# Designing a nanobody against a DUF4286 family protein

The target was a protein of the DUF4286 family from Bacteroidales, and the sequence used may represent a single domain of it.

Target sequence: MAEKLVLNTSFHVDKSVEQEFLRWLGEDFLAGLKADGCPFEVEAVSRLLMTVEEGLASYAVRVAAPSLNLDEAVARWETYLSGERLGAMQQHLGNRMLFFTTPMEDIEL

The binder was a nanobody (VHH) of 114 residues.

Starting binder: QVQLVESGGGLVQVGGSLRLSCVVSGSISYVPNLGWYRQAPGKRREMVADIMYAGGAIYAGSVKGRFTISRDNAKKTSYLQMNNVKPEDTGVYYCRLTDPLVYWGQGTQVTVSS

The two are predicted to dock like this:
């Protein structure tokens, strides 16, 4: 059975700032992680097709962890989420951008 | 079914300290980010600090170095230690949880007096 650690970071954003968020996500945040040599590989960026809360759009960023240890992977990924790029956008958007990370394990059936 | 209860607000003198707590209760076993936001009268609610499950923290520039966010996962509790408070720190402080719904507490007033 193959086990693969995946971290899924969900973003809920006010629809009024959705396009600004998407530009930042691609051009600043994810591009910056790649430029910094982030060891987590971005596997997918998805838009949720269901409404989680009225007036919000929801996006998921799925990254593959480079290490096998769950606690190490979560802690290391959190250093990127607490960095200047996301911190500045969170401060800029305030409650119009909310996020959280869900660790998961891909399994083979 | 998820509820957030803030405590610890009140009056504090300029340069003083105050500690806020947010307890998460209800049918939730994994509590991801626990954040603190504040709102002054006539202003937009702004992020103060946010702490992730493993302890990674984000701070607003205006509070960095003065405020410390921490959490106790066993108690499903987030703490905001406010040191060297300034008049601009006055406002209602709200706890936030996202999973996948967004939950806010009712808020606790912090008033900084000279």
């Amino acid at each position: 059975m193959a086990e693969k650690l995946v971290l899924n970071t969900s973003f809920h954003v006010d629809k009024s700032v959705e396009q600004e968020f998407l530009r930042w996500l691609g051009e600043d945040f994810l591009a910056g992680l790649k430029a910094d040599g982030c060891p987590f590989e971005v596997e997918a960026v998805s838009r949720l097709l269901m409404t989680v809360e009225e007036g919000l759009a929801s996006y998921a960023v799925r990254v593959a962890a480079p290490s096998l240890n769950l606690d190490e992977a979560v802690a290391r990924w959190e250093t990127y989420l607490s960095g200047e790029r996301l911190g500045a956008m969170q401060q800029h958007l305030g409650n119009r951008m909310l996020f959280f990370t869900t660790p998961m394990e891909d399994i083979e059936l | 079914q998820v509820q957030l209860v803030e405590s610890g607000g009140g009056l504090v003198q300029v340069g003083g300290s105050l500690r806020l707590s947010c307890v998460v209760s209800g049918s939730i076993s994994y509590v991801p980010n626990l954040g603190w936001y504040r709102q002054a009268p006539g202003k937009r609610r702004e992020m103060v600090a946010d702490i992730m499950y493993a302890g990674g923290a984000i701070y607003a520039g205006s509070v960095k170095g003065r405020f410390t966010i921490s959490r106790d996962n066993a108690k499903k509790t987030s703490y905001l230690q406010m040191n060297n408070v300034k008049p601009e720190d006055t406002g209602v402080y709200y706890c936030r949880l996202t999973d996948p719904l967004v939950y806010w507490g009712q808020g606790t007033q912090v008033t900084v007096s000279s």

The site combined a helical surface, including the target's E78, S82, Q90 and Q91, with a strand running from L98 to P103. The target's H12 and its loop residues V52 and E53 also bordered the site. The binder's CDR2 loop lay against the helical part, while CDR1 and CDR3 met the strand. Residues are numbered sequentially along each chain, not by an antibody scheme.

All structures and binding effects here were computed rather than measured, and they may be mistaken. Every mutation was made in the binder, and each design was compared with the best one so far, called the reference.

## 1. A57T

The binder's A57, in CDR2, only grazed the target's S82. With A57T, predicted binding stayed level.

The threonine made no lasting contact, which suggests that its extra methyl and hydroxyl had little to engage. Elsewhere, the binder's P100 lost its backbone hydrogen bond to the target's H12, and V102 left the target's L98, at no apparent net cost. The starting binder remained the reference.

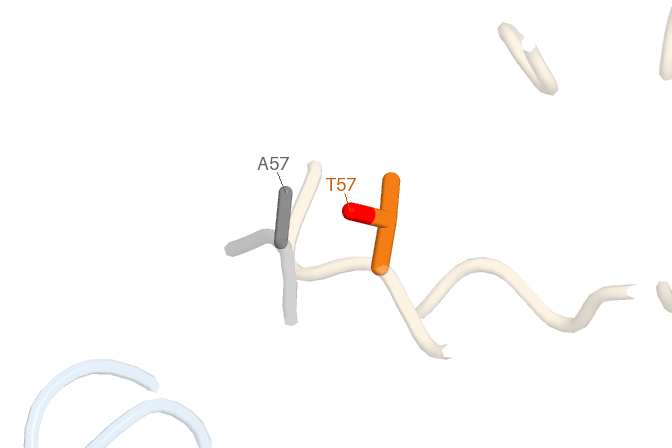
A57T, with no target residue near enough to draw; close-ups show the old side chain in gray, the new one in orange and target residues in blue. Dashes in these pictures mark polar contacts in a single prediction; some don't hold up in repeat predictions, and the text doesn't count them.

## 2. A54L + I58V

In CDR2, A54 rested against the target's A75 and hydrogen-bonded through its backbone to E78, while I58 lay against the target's S82 and F99. The predicted effect of A54L + I58V, judged against the reference, was a reduction in binding.

The variant could not be placed reliably on the target. Leucine may have crowded the helix, or the shorter valine may have given up useful packing. Neither mutation was kept.

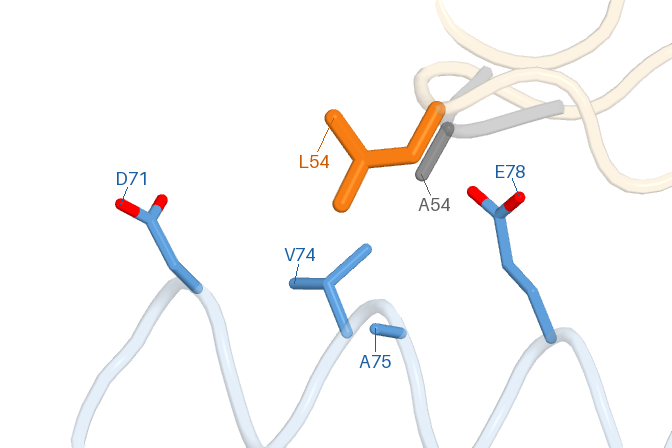
A54L beside the target's D71, V74, A75 and E78.

## 3. Y53E + G55N

Y53 and G55 of CDR2 both made backbone hydrogen bonds to the target's E78. The Y53E + G55N design was predicted to bind more loosely than the reference.

Its position on the target was uncertain, so any explanation is tentative. A new glutamate could have repelled E78, and asparagine could have disturbed the turn that held it. The pair was dropped.

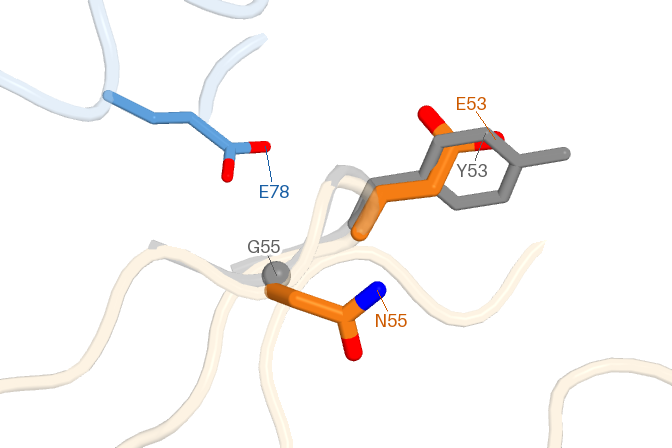
Y53E and G55N near the target's E78.

## 4. D99N

The binder's D99, in CDR3, had no persistent contact with the target. Swapping in D99N left the nanobody a much stronger predicted binder.

The asparagine only brushed the target's F100, too little to explain so large a gain. Asparagine has nearly the shape of aspartate but no charge, so the mutation may have eased repulsion from an acidic target or lowered the cost of shedding water. This design became the reference.

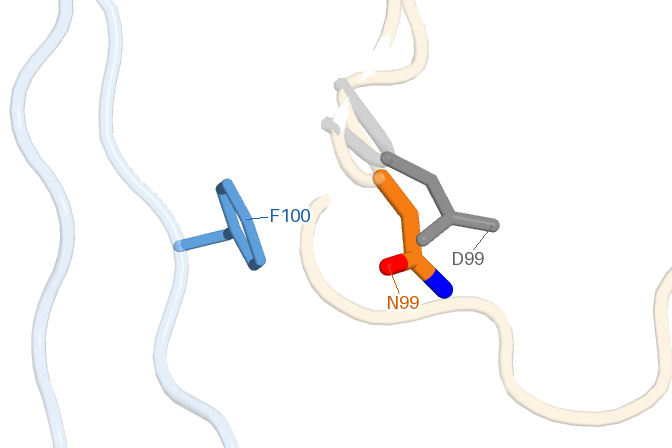
D99N beside the target's F100.

## 5. L101Y

L101, also in CDR3, made only glancing contact with the target's V52. With L101Y, binding was expected to increase relative to the reference.

The tyrosine settled against V52. Its broad ring probably covered this nonpolar side chain better than leucine had. L101Y joined D99N in the new reference.

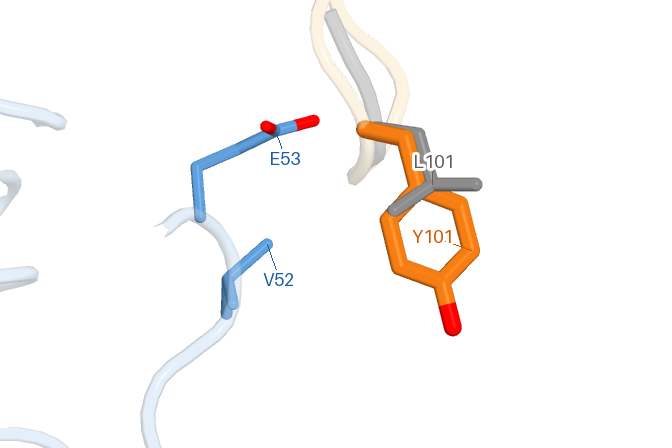
L101Y with the target's V52 and E53.

## 6. P32F + Y101W

P32, in CDR1, sat against the target's F100, and Y101 against the target's V52. Given P32F + Y101W, predicted binding dropped sharply.

No dependable model of the complex emerged. Both mutations added bulk at existing contacts, and the first also removed proline's restraint on the backbone. Either could have been responsible, and both were discarded.

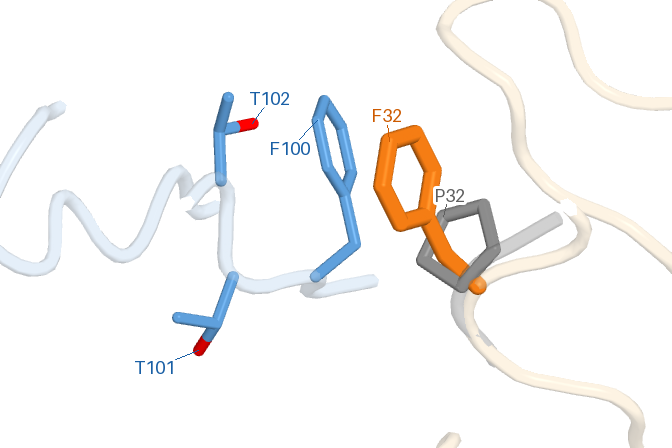
P32F beside the target's F100, T101 and T102.

## 7. R96E + T98F

In CDR3, the binder's R96 leaned on the target's L98, and T98 on the target's F100. The computed effect of R96E + T98F was weaker binding.

The glutamate scarcely reached L98, while the phenylalanine spread across the target's H12, L98 and F100. The binder's N33 shifted its packing from the target's F99 to F100, and backbone hydrogen bonds from the binder's P100 to H12 and V102 to E53 disappeared. The ring may have displaced the loop, or the charge reversal may have suited the acidic target poorly. The reference was unchanged.

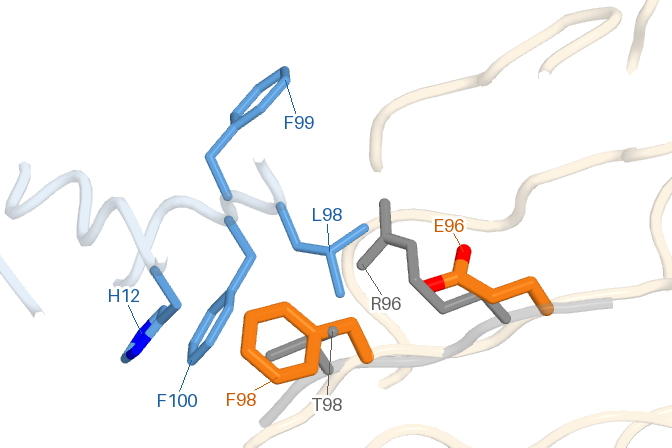
T98F and R96E with the target's H12, L98, F99 and F100.

## 8. G56A + V102T

G56, in CDR2, hydrogen-bonded through its backbone to the target's E78. V102, in CDR3, did likewise to the target's E53 and packed against E53 and L98. The G56A + V102T design was predicted to bind more tightly than the reference.

Both backbone bonds survived, and the alanine added packing against E78. The threonine stayed against L98 and formed a further hydrogen bond to E53. Threonine keeps valine's branched shape while offering a hydroxyl, a plausible match for a site with both a leucine and a carboxylate. The gain could not be assigned to either mutation alone, and both entered the reference.

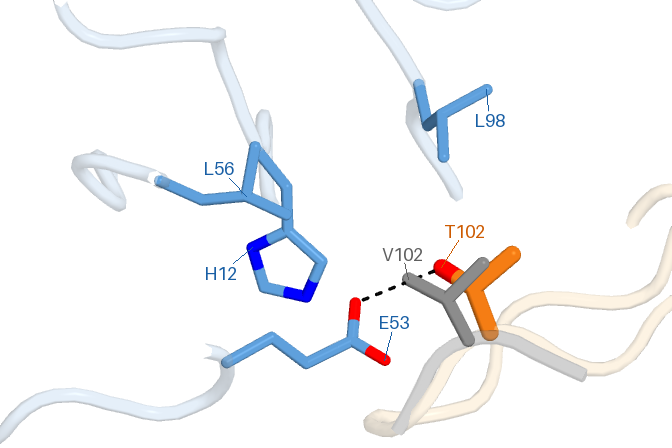
V102T among the target's H12, E53, L56 and L98.

## 9. G55Y + A56Y

G55 and A56 both held the target's E78 through their backbones, and A56 also packed against it. Introducing G55Y + A56Y made the nanobody a far weaker predicted binder.

No convincing bound arrangement was found. Adjacent tyrosines were probably too bulky for a turn lying so close to the helix. Neither was retained.

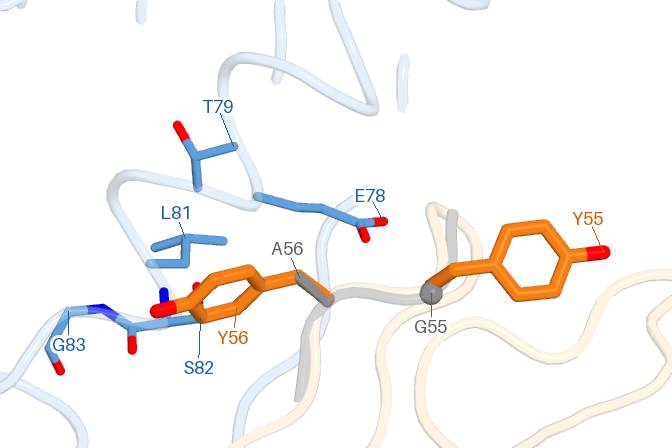
G55Y and A56Y laid onto the earlier design's pose, with the target's E78, T79, L81, S82 and G83.

## 10. G55A

G55 contributed a backbone hydrogen bond to the target's E78. With G55A, binding was expected to stay level with the reference.

The alanine lost that bond and touched E78 only lightly. The position evidently tolerated a methyl group, perhaps because neighbouring residues still held the glutamate. Glycine stayed in the reference.

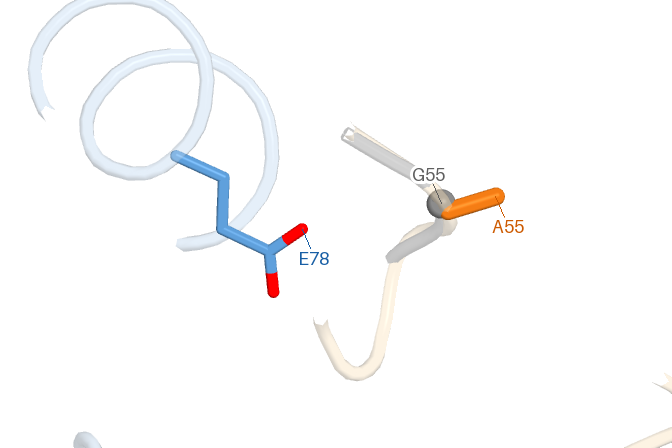
G55A next to the target's E78.

## 11. P32N + Y101N

The binder's P32 and Y101 supplied packing against the target's F100 and V52, respectively. Given P32N + Y101N, predicted binding fell steeply.

N32 still lay against F100, now joined by N33, and hydrogen-bonded to the backbone of the target's T101. However, the binder's Y30 lost its own bond to that backbone. N101 hardly reached V52, and the binder's T102 lost its side-chain bond to the target's E53. A rearranged CDR1 and poorer coverage of V52 may both have contributed. The pair was not kept.

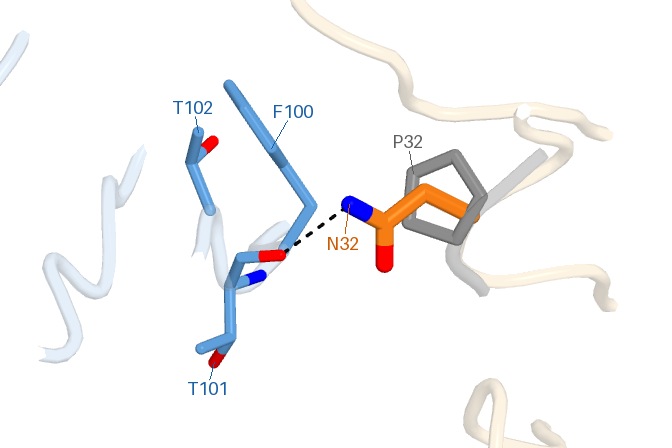
P32N with the target's F100, T101 and T102.

## 12. I58L

I58, in CDR2, nestled against the target's S82, G87 and F99. The predicted effect of I58L on binding was neutral.

Leucine kept the contacts with S82 and F99 but not G87, and the binder's N33 lost its hydrogen bond to the backbone of F99. A nonpolar side chain of the same size apparently served about equally well. The reference retained isoleucine.

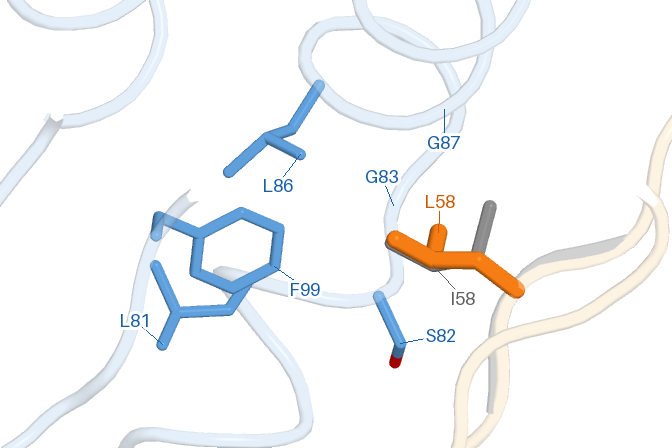
I58L among the target's L81, S82, G83, L86, G87 and F99.

## 13. P32H + T98V

P32 in CDR1 and T98 in CDR3 both pressed against the target's F100. The P32H + T98V design was predicted to bind far more loosely than the reference.

The histidine packed against the target's F100 and T102 and hydrogen-bonded to the backbone of T101. The valine touched the target's L98 and F100, and the binder's N33 and P100 also gained packing on F100. Yet the binder lost hydrogen bonds from Y30 to T101, P100 to H12 and the T102 backbone to E53.

Added packing apparently failed to compensate. Every replacement of P32 had accompanied a large predicted loss, suggesting that proline shaped CDR1, although it was never mutated alone. Both mutations were dropped.

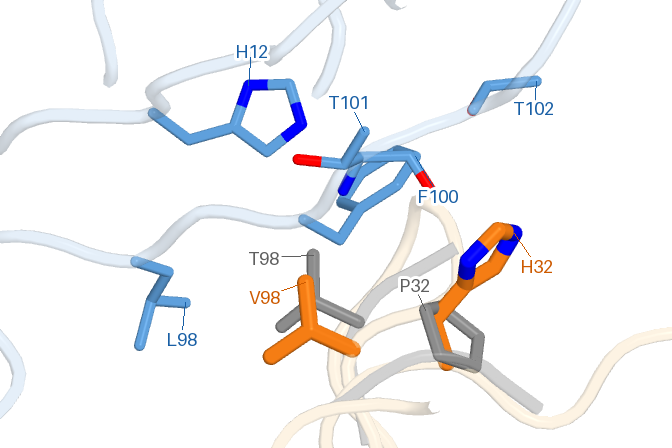
P32H and T98V with the target's H12, L98, F100, T101 and T102.

## 14. Y59F

Y59, in CDR2, just skimmed the target's Q91. Swapping in Y59F left the nanobody an equally good predicted binder.

Phenylalanine made the same faint contact, so the tyrosine hydroxyl probably contributed little. The reference stood.

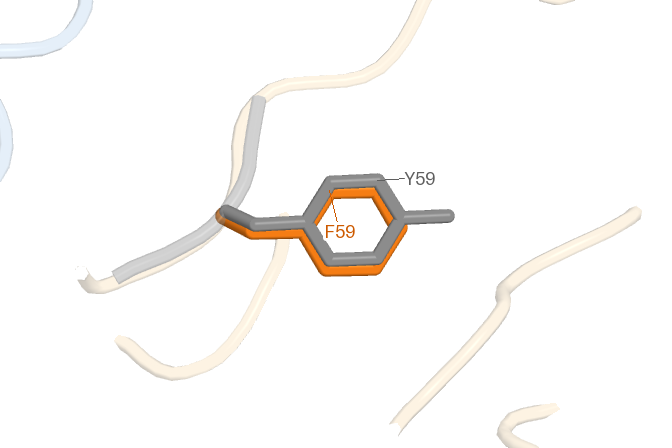
Y59F, with no target residue close enough to be drawn.

## 15. I28V + A57T

I28, in CDR1, made no sustained contact with the target, and A57 only grazed the target's S82. With I28V + A57T, binding was expected to increase over the reference.

Neither new side chain gained a contact. Elsewhere, the binder's D50 formed a hydrogen bond to the target's Q90, while N33 lost its bond to the backbone of the target's F99. The effect may have been indirect, through loop shape. A57T alone had been neutral, but in an earlier background, so I28V could not simply take the credit. Both were carried forward.

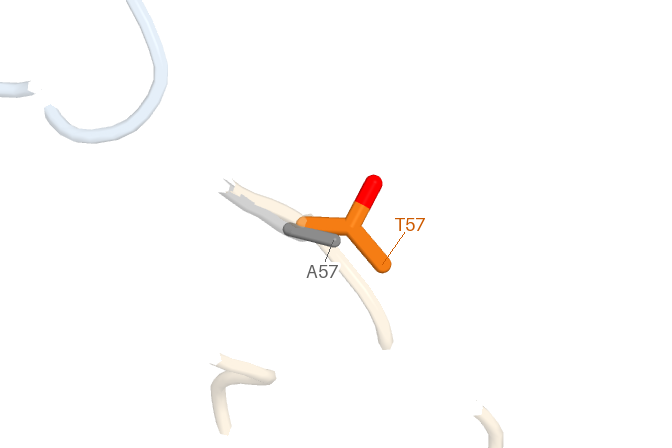
A57T, with no target residue within drawing distance.

## 16. N33Q

N33, in CDR1, by now touched the target's F99 and F100 only lightly. With N33Q, predicted binding dropped.

The longer glutamine packed against F99 and hydrogen-bonded to its backbone, and the binder's P100 gained packing on the target's F100. These contacts did not explain the loss, though ordering a more flexible side chain may have carried a cost. Asparagine was kept.

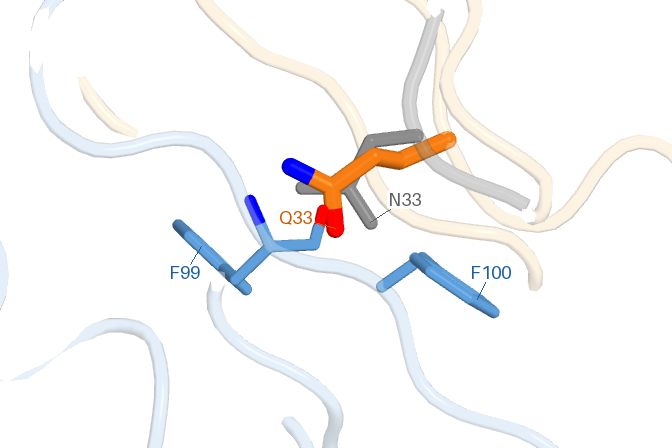
N33Q beside the target's F99 and F100.

## The resulting binder

The best design was design 15, carrying I28V + G56A + A57T + D99N + L101Y + V102T. It was predicted to bind far better than the starting binder, with a confidently modelled interface.

Final binder: QVQLVESGGGLVQVGGSLRLSCVVSGSVSYVPNLGWYRQAPGKRREMVADIMYAGATIYAGSVKGRFTISRDNAKKTSYLQMNNVKPEDTGVYYCRLTNPYTYWGQGTQVTVSS

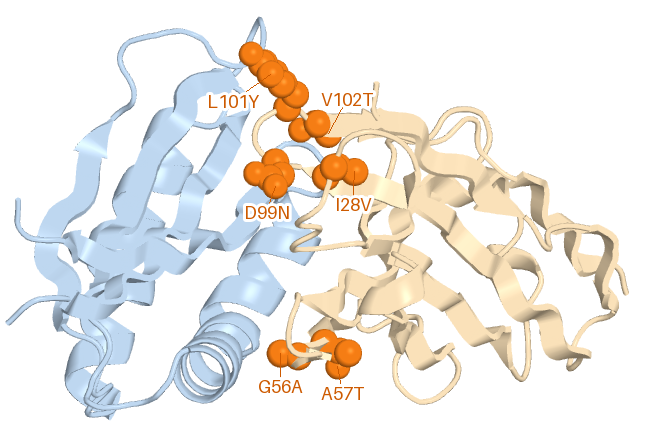
The whole final complex, with the target in pale blue, the binder in pale orange and the side chains that differ from the start as orange spheres.

## What the predictions favor for this target

On the helical side, the predictions favored a compact CDR2 turn, with the backbone of binder residues 53 to 56 holding the target's E78 and small side chains at 54 to 56. The binder's M52 supplied nonpolar packing across the helix and strand, and either isoleucine or leucine suited position 58. The binder's M47, D50, A60 and G61 met the target's Q90 and Q91.

Along the strand, the preferred designs kept the binder's P32 and T98 against the target's F100, Y30 bonded to the target's T101 backbone, and R96 against the target's L98. In CDR3, the clearest individual gains came from neutral asparagine in place of aspartate at 99 and from tyrosine at 101, covering the target's V52. Threonine at 102 suited the target's E53 and L98, although it was tested only with G56A.

The predictions argued against glutamine at binder position 33. With less certainty, because the mutations came in pairs, they also argued against replacing P32, crowding the CDR2 turn, changing T98 to a nonpolar residue and adding negative charge at 53 or 96. Extra contacts alone were a poor guide to predicted binding, especially when existing hydrogen bonds were lost in exchange.